Side-chain changes in a minibinder against a rhodanese domain-containing protein

The target was a rhodanese domain-containing protein from Campylobacterales.

Target sequence: MLDLGALKSLSTEEFEQKQAEGFAVIDVRRNDEWEQYGIIEGSHKITFFDESGGYDIDKFLAAFSKIVTSKEQPFILVCAHARRTKSIGEFMSLKLNYENIYELEGGINWGWIDKGYQTINP

Starting binder sequence: EEEERRMRANMAFLAFRVERFIASGRYERRGAEFLIFLARAFLAQHGEESRRARRILRTLEEIQAEVDRQ

This is the structural model for those sequences.
Amino acid sequence: MLDLGALKSLSTEEFEQKQAEGFAVIDVRRNDEWEQYGIIEGSHKITFFDESGGYDIDKFLAAFSKIVTSKEQPFILVCAHARRTKSIGEFMSLKLNYENIYELEGGINWGWIDKGYQTINP
Amino acid sequence: EEEERRMRANMAFLAFRVERFIASGRYERRGAEFLIFLARAFLAQHGEESRRARRILRTLEEIQAEVDRQ
């Protein structure tokens, strides 16, 4: 298994604790996914990959940096199944030197919705 | 120019992901398909003239073809 840098995976209970401590939650899914499944209350919606697999790193970082303002500030990435967040988090750790990166284990679908937790409309 | 900077940033991400895939030594079909998808999106956005993106796509397609033969 390759080193994921600073990325750490949180259980659902750990996620709740970290969010309560004030960690920013960044939902990197698409708008259609937010509309279909909702978001975890308090999440910042910042799409990374569009439906065609397109990405714009500078556009993502411009929105992201309004929320996370230093390399030391902790944050939690969320996607549907924690696959996109591993790719994104590994890049942000190893190439962009963010130091405190977390993800929700299983993403919102497996790690939140399937466990009976509530979402809200975006 | 701003478009060139944006292209270089996006290439850095694509190249990073491909390097990690190759370094993993685990050439799963779904992994190759995803990276081919990302490489094609890069070419669609930044033009077919990117020699590095075309080489990446060719390499990934060759890996996928080899996986499919096994």

All structures and outcomes were computed rather than measured, so each statement about binding is a prediction drawn from a modelled interface.

The first variant, F42I in binder helix 2, was predicted to bind far worse than the starting sequence. Binder Phe42 had only grazed target Tyr55, yet with isoleucine the binder could not be placed reliably on the target. So light a contact did not explain the loss, although the ring may have supported the binder's own fold. The starting design remained the parent sequence, the one on which the next variant was built.

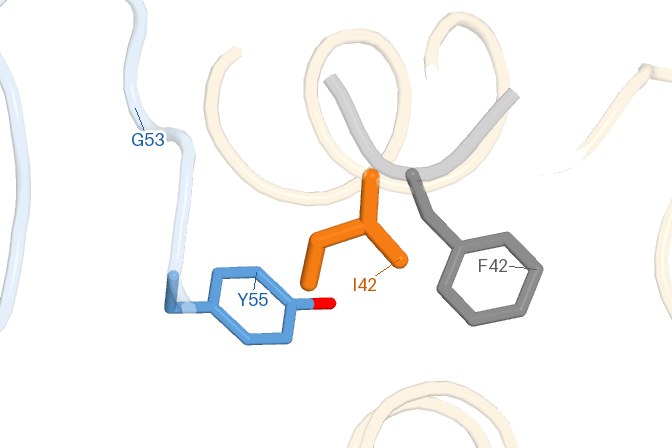
F42I overlaid on the parent pose, with the old side chain in gray, the new one in orange, and target Gly53 and Tyr55 in blue. The close-ups each come from a single predicted structure, whose polar contacts are dashed; the description keeps to bonds found in a majority of the models.

With N10I, in helix 1, predicted binding was much weaker. Binder Asn10 had rested against target Tyr55 and hydrogen bonded to the backbone of Tyr55 and Ile57, whereas the variant had no dependable binding mode. An isoleucine side chain cannot form hydrogen bonds, so it probably left those backbone groups without a partner.

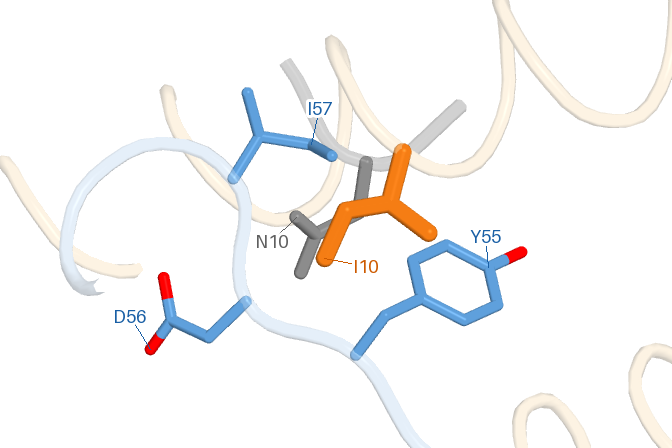
N10I overlaid on the parent pose, beside target Tyr55, Asp56 and Ile57.

The double mutation E1S+A32V ranked far better and became the parent sequence. Neither binder position 1, at the amino terminus, nor position 32, in helix 2, made a lasting contact with the target before or after the change, so the contacts offered no explanation. Serine can cap the start of a helix and valine can fill space between helices, which makes an effect on the binder's fold plausible. Neither mutation was tested alone.

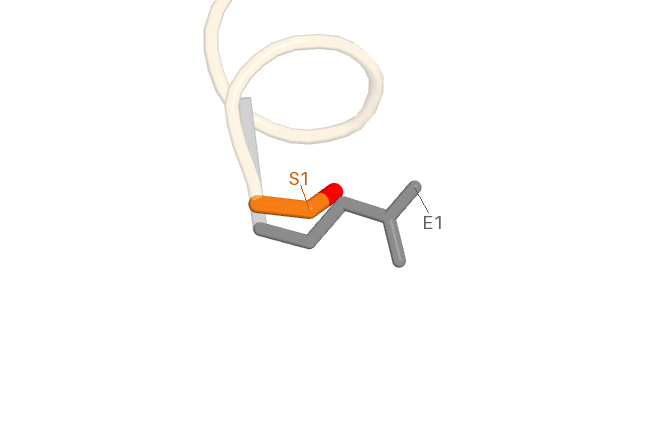
E1S, with no target residue near enough to be drawn.

R6K+R30W, which changed helices 1 and 2, had a negative predicted effect. Binder Lys6 kept the packing and salt bridge that arginine had made with target Asp56. Binder Trp30 lay against target Arg83, removing a close approach between positive charges, while binder Ala9 lost its contact with target Ile57. Relieving an apparent repulsion was therefore not enough to improve the pair, and the cost could not be assigned to either mutation.

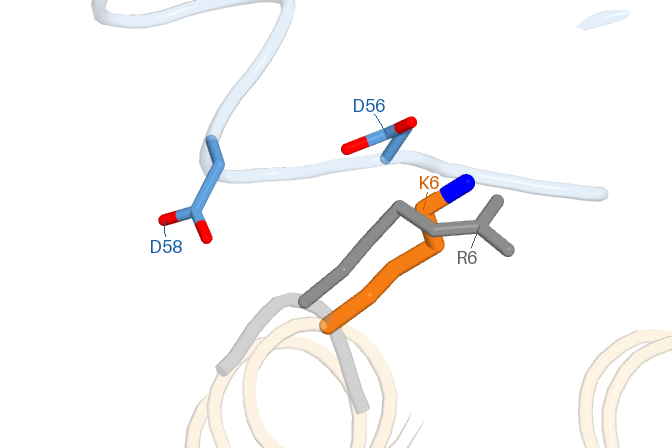
R6K beside target Asp56 and Asp58.

The helix 1 variant N10D ranked far worse than the parent sequence, and no well-defined complex emerged. Aspartate is nearly the same shape as asparagine, but its charged side chain cannot donate a hydrogen bond. The result suggested that the target backbone around Tyr55 and Ile57 needed a donor, and nearby target Asp56 may also have repelled the new charge.

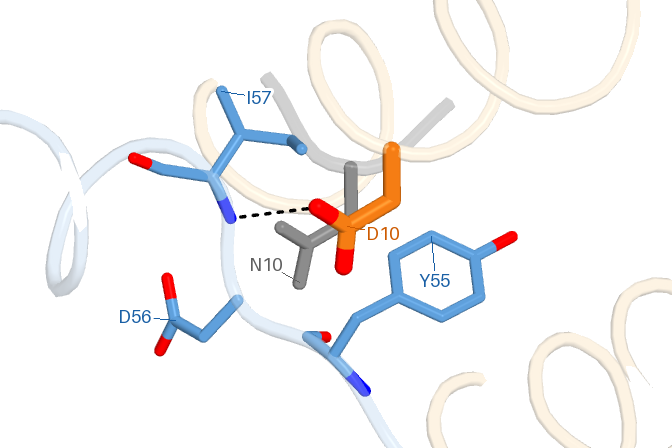
N10D with target Tyr55, Asp56 and Ile57.

Predicted binding was weaker for N10S+F34I. Binder Ser10 preserved the hydrogen bonds to the backbone of target Tyr55 and Ile57, but in helix 2, Ile34 lost the contact that phenylalanine had made with target Phe49. Elsewhere, binder Arg5, Arg6 and Ala9 came against target Asp58, and binder Arg17 lost its salt bridge to target Glu90. The missing aromatic contact was a plausible cause, although serine may have contributed.

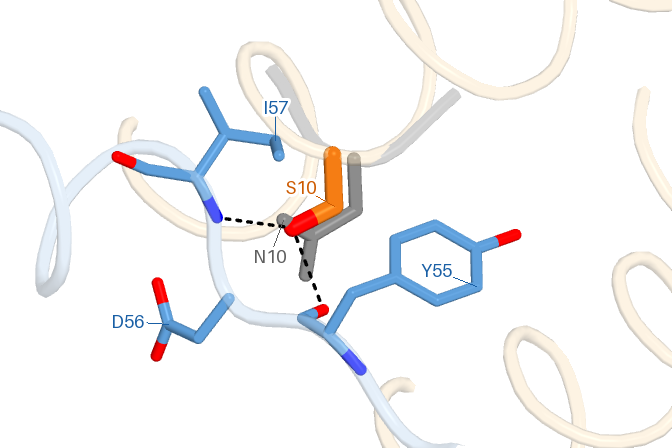
N10S near target Tyr55, Asp56 and Ile57.

L38F+A41T, both in helix 2, was predicted to bind much worse. In the parent sequence, binder Leu38 packed against target Phe49 and Tyr55 and made a backbone hydrogen bond to Tyr55, while binder Ala41 just brushed target Ser52, Gly53 and Gly54. The variant could not be positioned with confidence. Both replacements were larger, so either or both may have crowded this target loop.

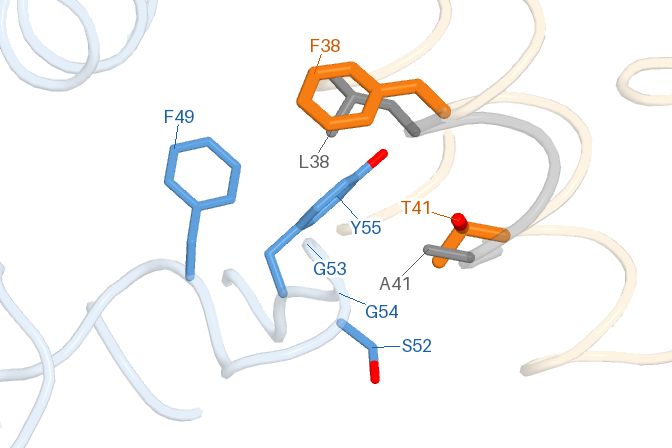
L38F+A41T with target Phe49, Ser52, Gly53, Gly54 and Tyr55.

For F13E, in helix 1, the predicted effect was strongly negative. Binder Phe13 had nestled among target Phe48, Phe49, Tyr55, Ile57 and Phe91, and glutamate gave no reliable complex. Replacing the ring would remove extensive nonpolar packing and put a charge in a hydrophobic patch, where it would have to shed water with little compensation.

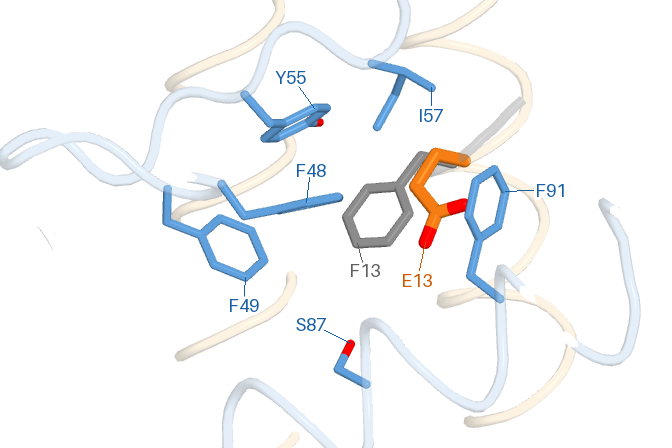
F13E overlaid on the parent pose, among target Phe48, Phe49, Tyr55, Ile57, Ser87 and Phe91.

One helical turn along, F16W ranked far worse. Binder Phe16 had fitted against target Glu90, Phe91, Leu94 and Lys95, but with tryptophan the binder's placement became uncertain. Aromatic character alone was insufficient, perhaps because the larger double ring did not fit this face of the target helix.

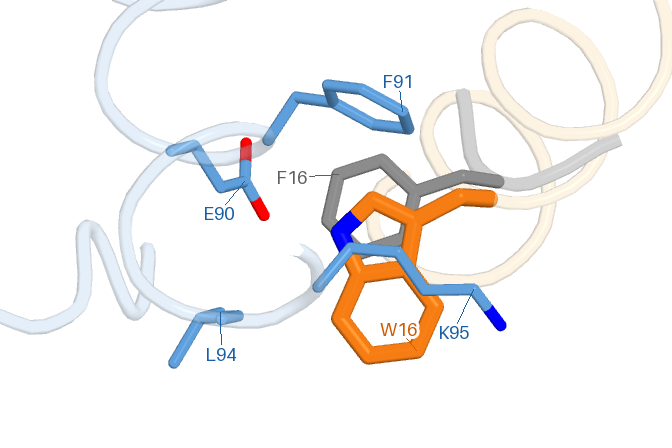
F16W beside target Glu90, Phe91, Leu94 and Lys95.

A9V, also in helix 1, made predicted binding much weaker. Valine touched target Ile57 as alanine had, but binder Leu38 lost both its packing and its backbone hydrogen bond with target Tyr55. New contacts from binder Arg5, Asn10 and Arg20 to target Asp58, Tyr55 and Leu94, respectively, did not compensate. The branched side chain may have shifted the way the helices sat on the target.

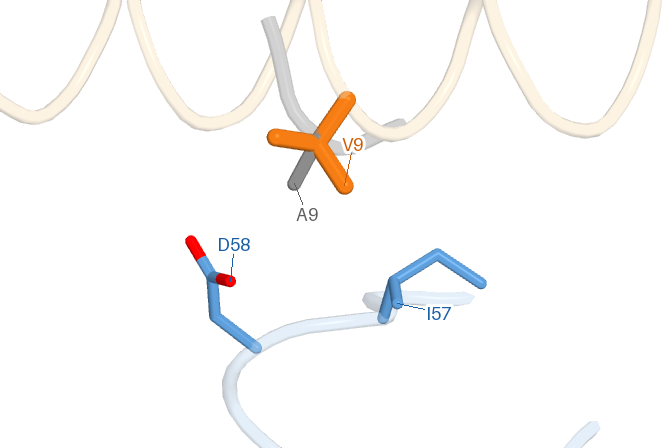
A9V with target Ile57 and Asp58.

The variant N10E was predicted to bind far worse, and its model gave no trustworthy counterpart to the hydrogen bonds of binder Asn10. Glutamate, like aspartate, lacks a side-chain donor and would bring negative charge near target Asp56. Its extra length probably suited the short reach to the target backbone poorly as well.

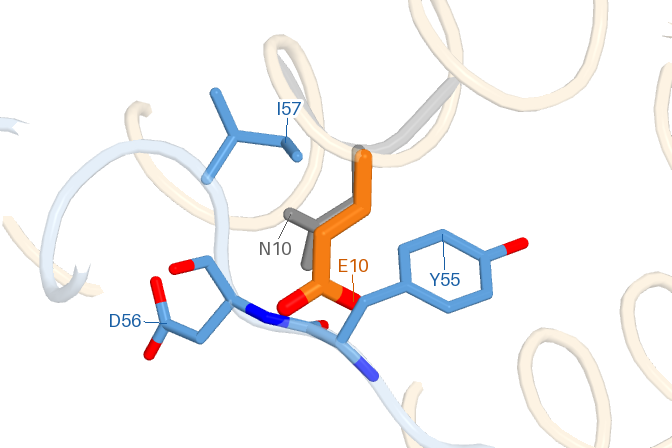
N10E overlaid on the parent pose, near target Tyr55, Asp56 and Ile57.

At the same position, N10F had a large negative predicted effect and left the binding mode unresolved. A ring might in principle stack on target Tyr55, but it could not replace the hydrogen bonds made by binder Asn10 and was probably too bulky for the site.

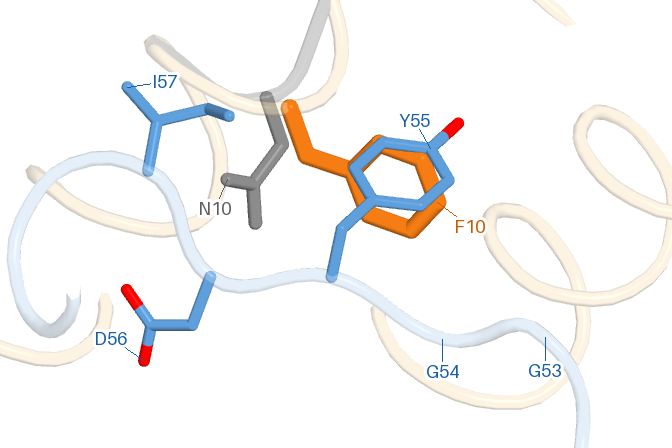
N10F overlaid on the parent pose, alongside target Gly53 through Ile57.

With N10T, the design ranked far worse and could not be seated convincingly. Threonine carries a hydroxyl like serine, which had retained the hydrogen bonds to target Tyr55 and Ile57, so the ability to hydrogen bond was not sufficient. Its additional methyl group may have crowded the site or turned the hydroxyl away.

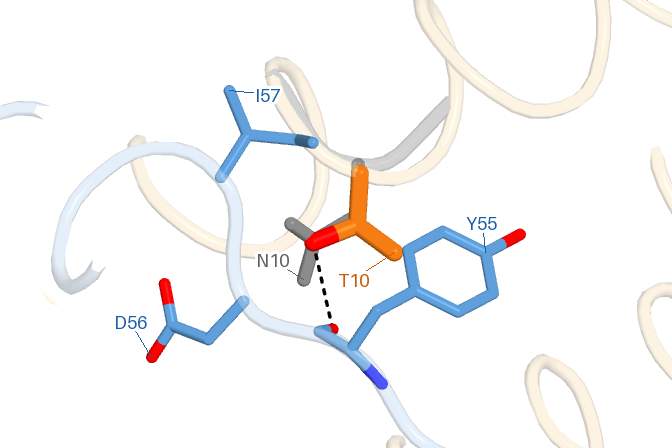
N10T beside target Tyr55, Asp56 and Ile57.

F37R, in helix 2, gave stronger predicted binding and was carried into the parent sequence. Binder Phe37 had lain against target Ser52 and Gly53, whereas arginine hydrogen bonded to the backbone of target Glu51. Binder Arg5 also gained a salt bridge to target Asp58. At target Tyr55, binder Asn10 exchanged its side-chain hydrogen bond for one through its own backbone, and binder Leu38 lost its backbone hydrogen bond. A long, positively charged donor probably suited this polar, acidic loop better than a ring did.

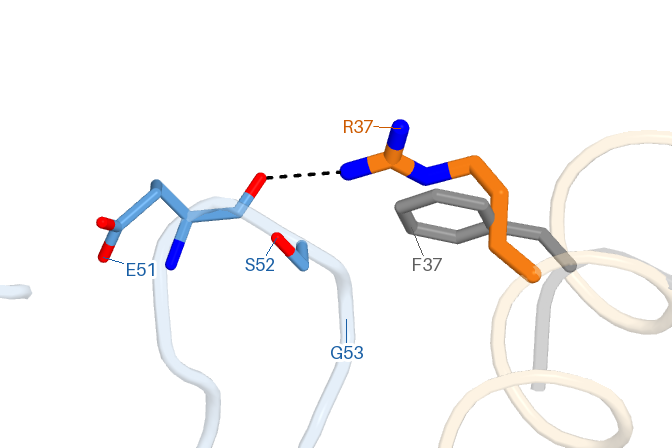
F37R with target Glu51, Ser52 and Gly53.

The helix 1 variant R17L was predicted to bind better and became the parent sequence in turn. Leucine kept the packing against target Ser87 but gave up arginine's salt bridge to target Glu90, so the contacts alone did not explain the gain. Exposed salt bridges often contribute little, and Glu90 still paired with binder Arg20. A less flexible, nonpolar side chain may have covered this surface at lower cost.

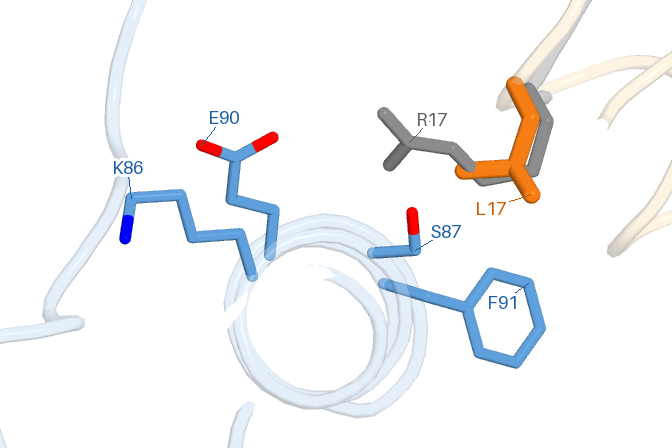
R17L near target Lys86, Ser87, Glu90 and Phe91.

A41S, in helix 2, left predicted binding essentially unchanged and was not kept. Where binder Ala41 had only skimmed the target loop, serine hydrogen bonded to the backbone of target Ser52 and Gly54, while binder Arg20 lost its packing against target Leu2. The new bonds may have done little more than replace bonds to water.

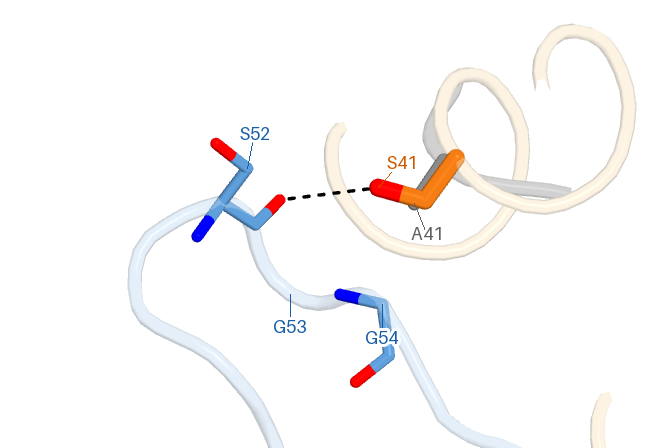
A41S beside target Ser52, Gly53 and Gly54.

The best design overall carried E1S+R17L+A32V+F37R. It ranked far better than the starting sequence, and its interface was modelled with confidence.

Final binder sequence: SEEERRMRANMAFLAFLVERFIASGRYERRGVEFLIRLARAFLAQHGEESRRARRILRTLEEIQAEVDRQ

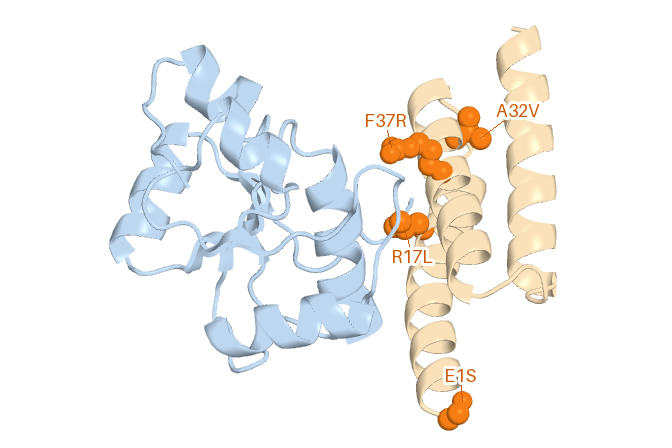
The whole final complex, with the target in pale blue, the binder in pale orange and the side chains that differ from the start as orange spheres.

Against this target, the predictions favored a binder whose helix 1 placed Phe13 in the target's hydrophobic patch, Phe16 against the target helix from Glu90 to Lys95, and a compact hydrogen bond donor, preferably Asn10, beside target Tyr55 and Ile57. Binder Arg6 and Arg20 flanked these residues with salt bridges to target Asp56 and Glu90, and leucine was preferred to arginine at binder position 17. In helix 2, the favored design set Phe34 and Leu38 against target Phe49 and extended Arg37 to the backbone of target Glu51. Away from the interface, binder Ser1 and Val32 were favored as a pair.

The predictions disfavored acidic, bulky or beta-branched residues at binder position 10, as well as valine at 9, glutamate at 13, tryptophan at 16 and isoleucine at 42. They also disfavored enlarging positions 38 and 41 together, whereas a small residue at 41, either alanine or serine, was tolerated beside the target's glycine-rich loop.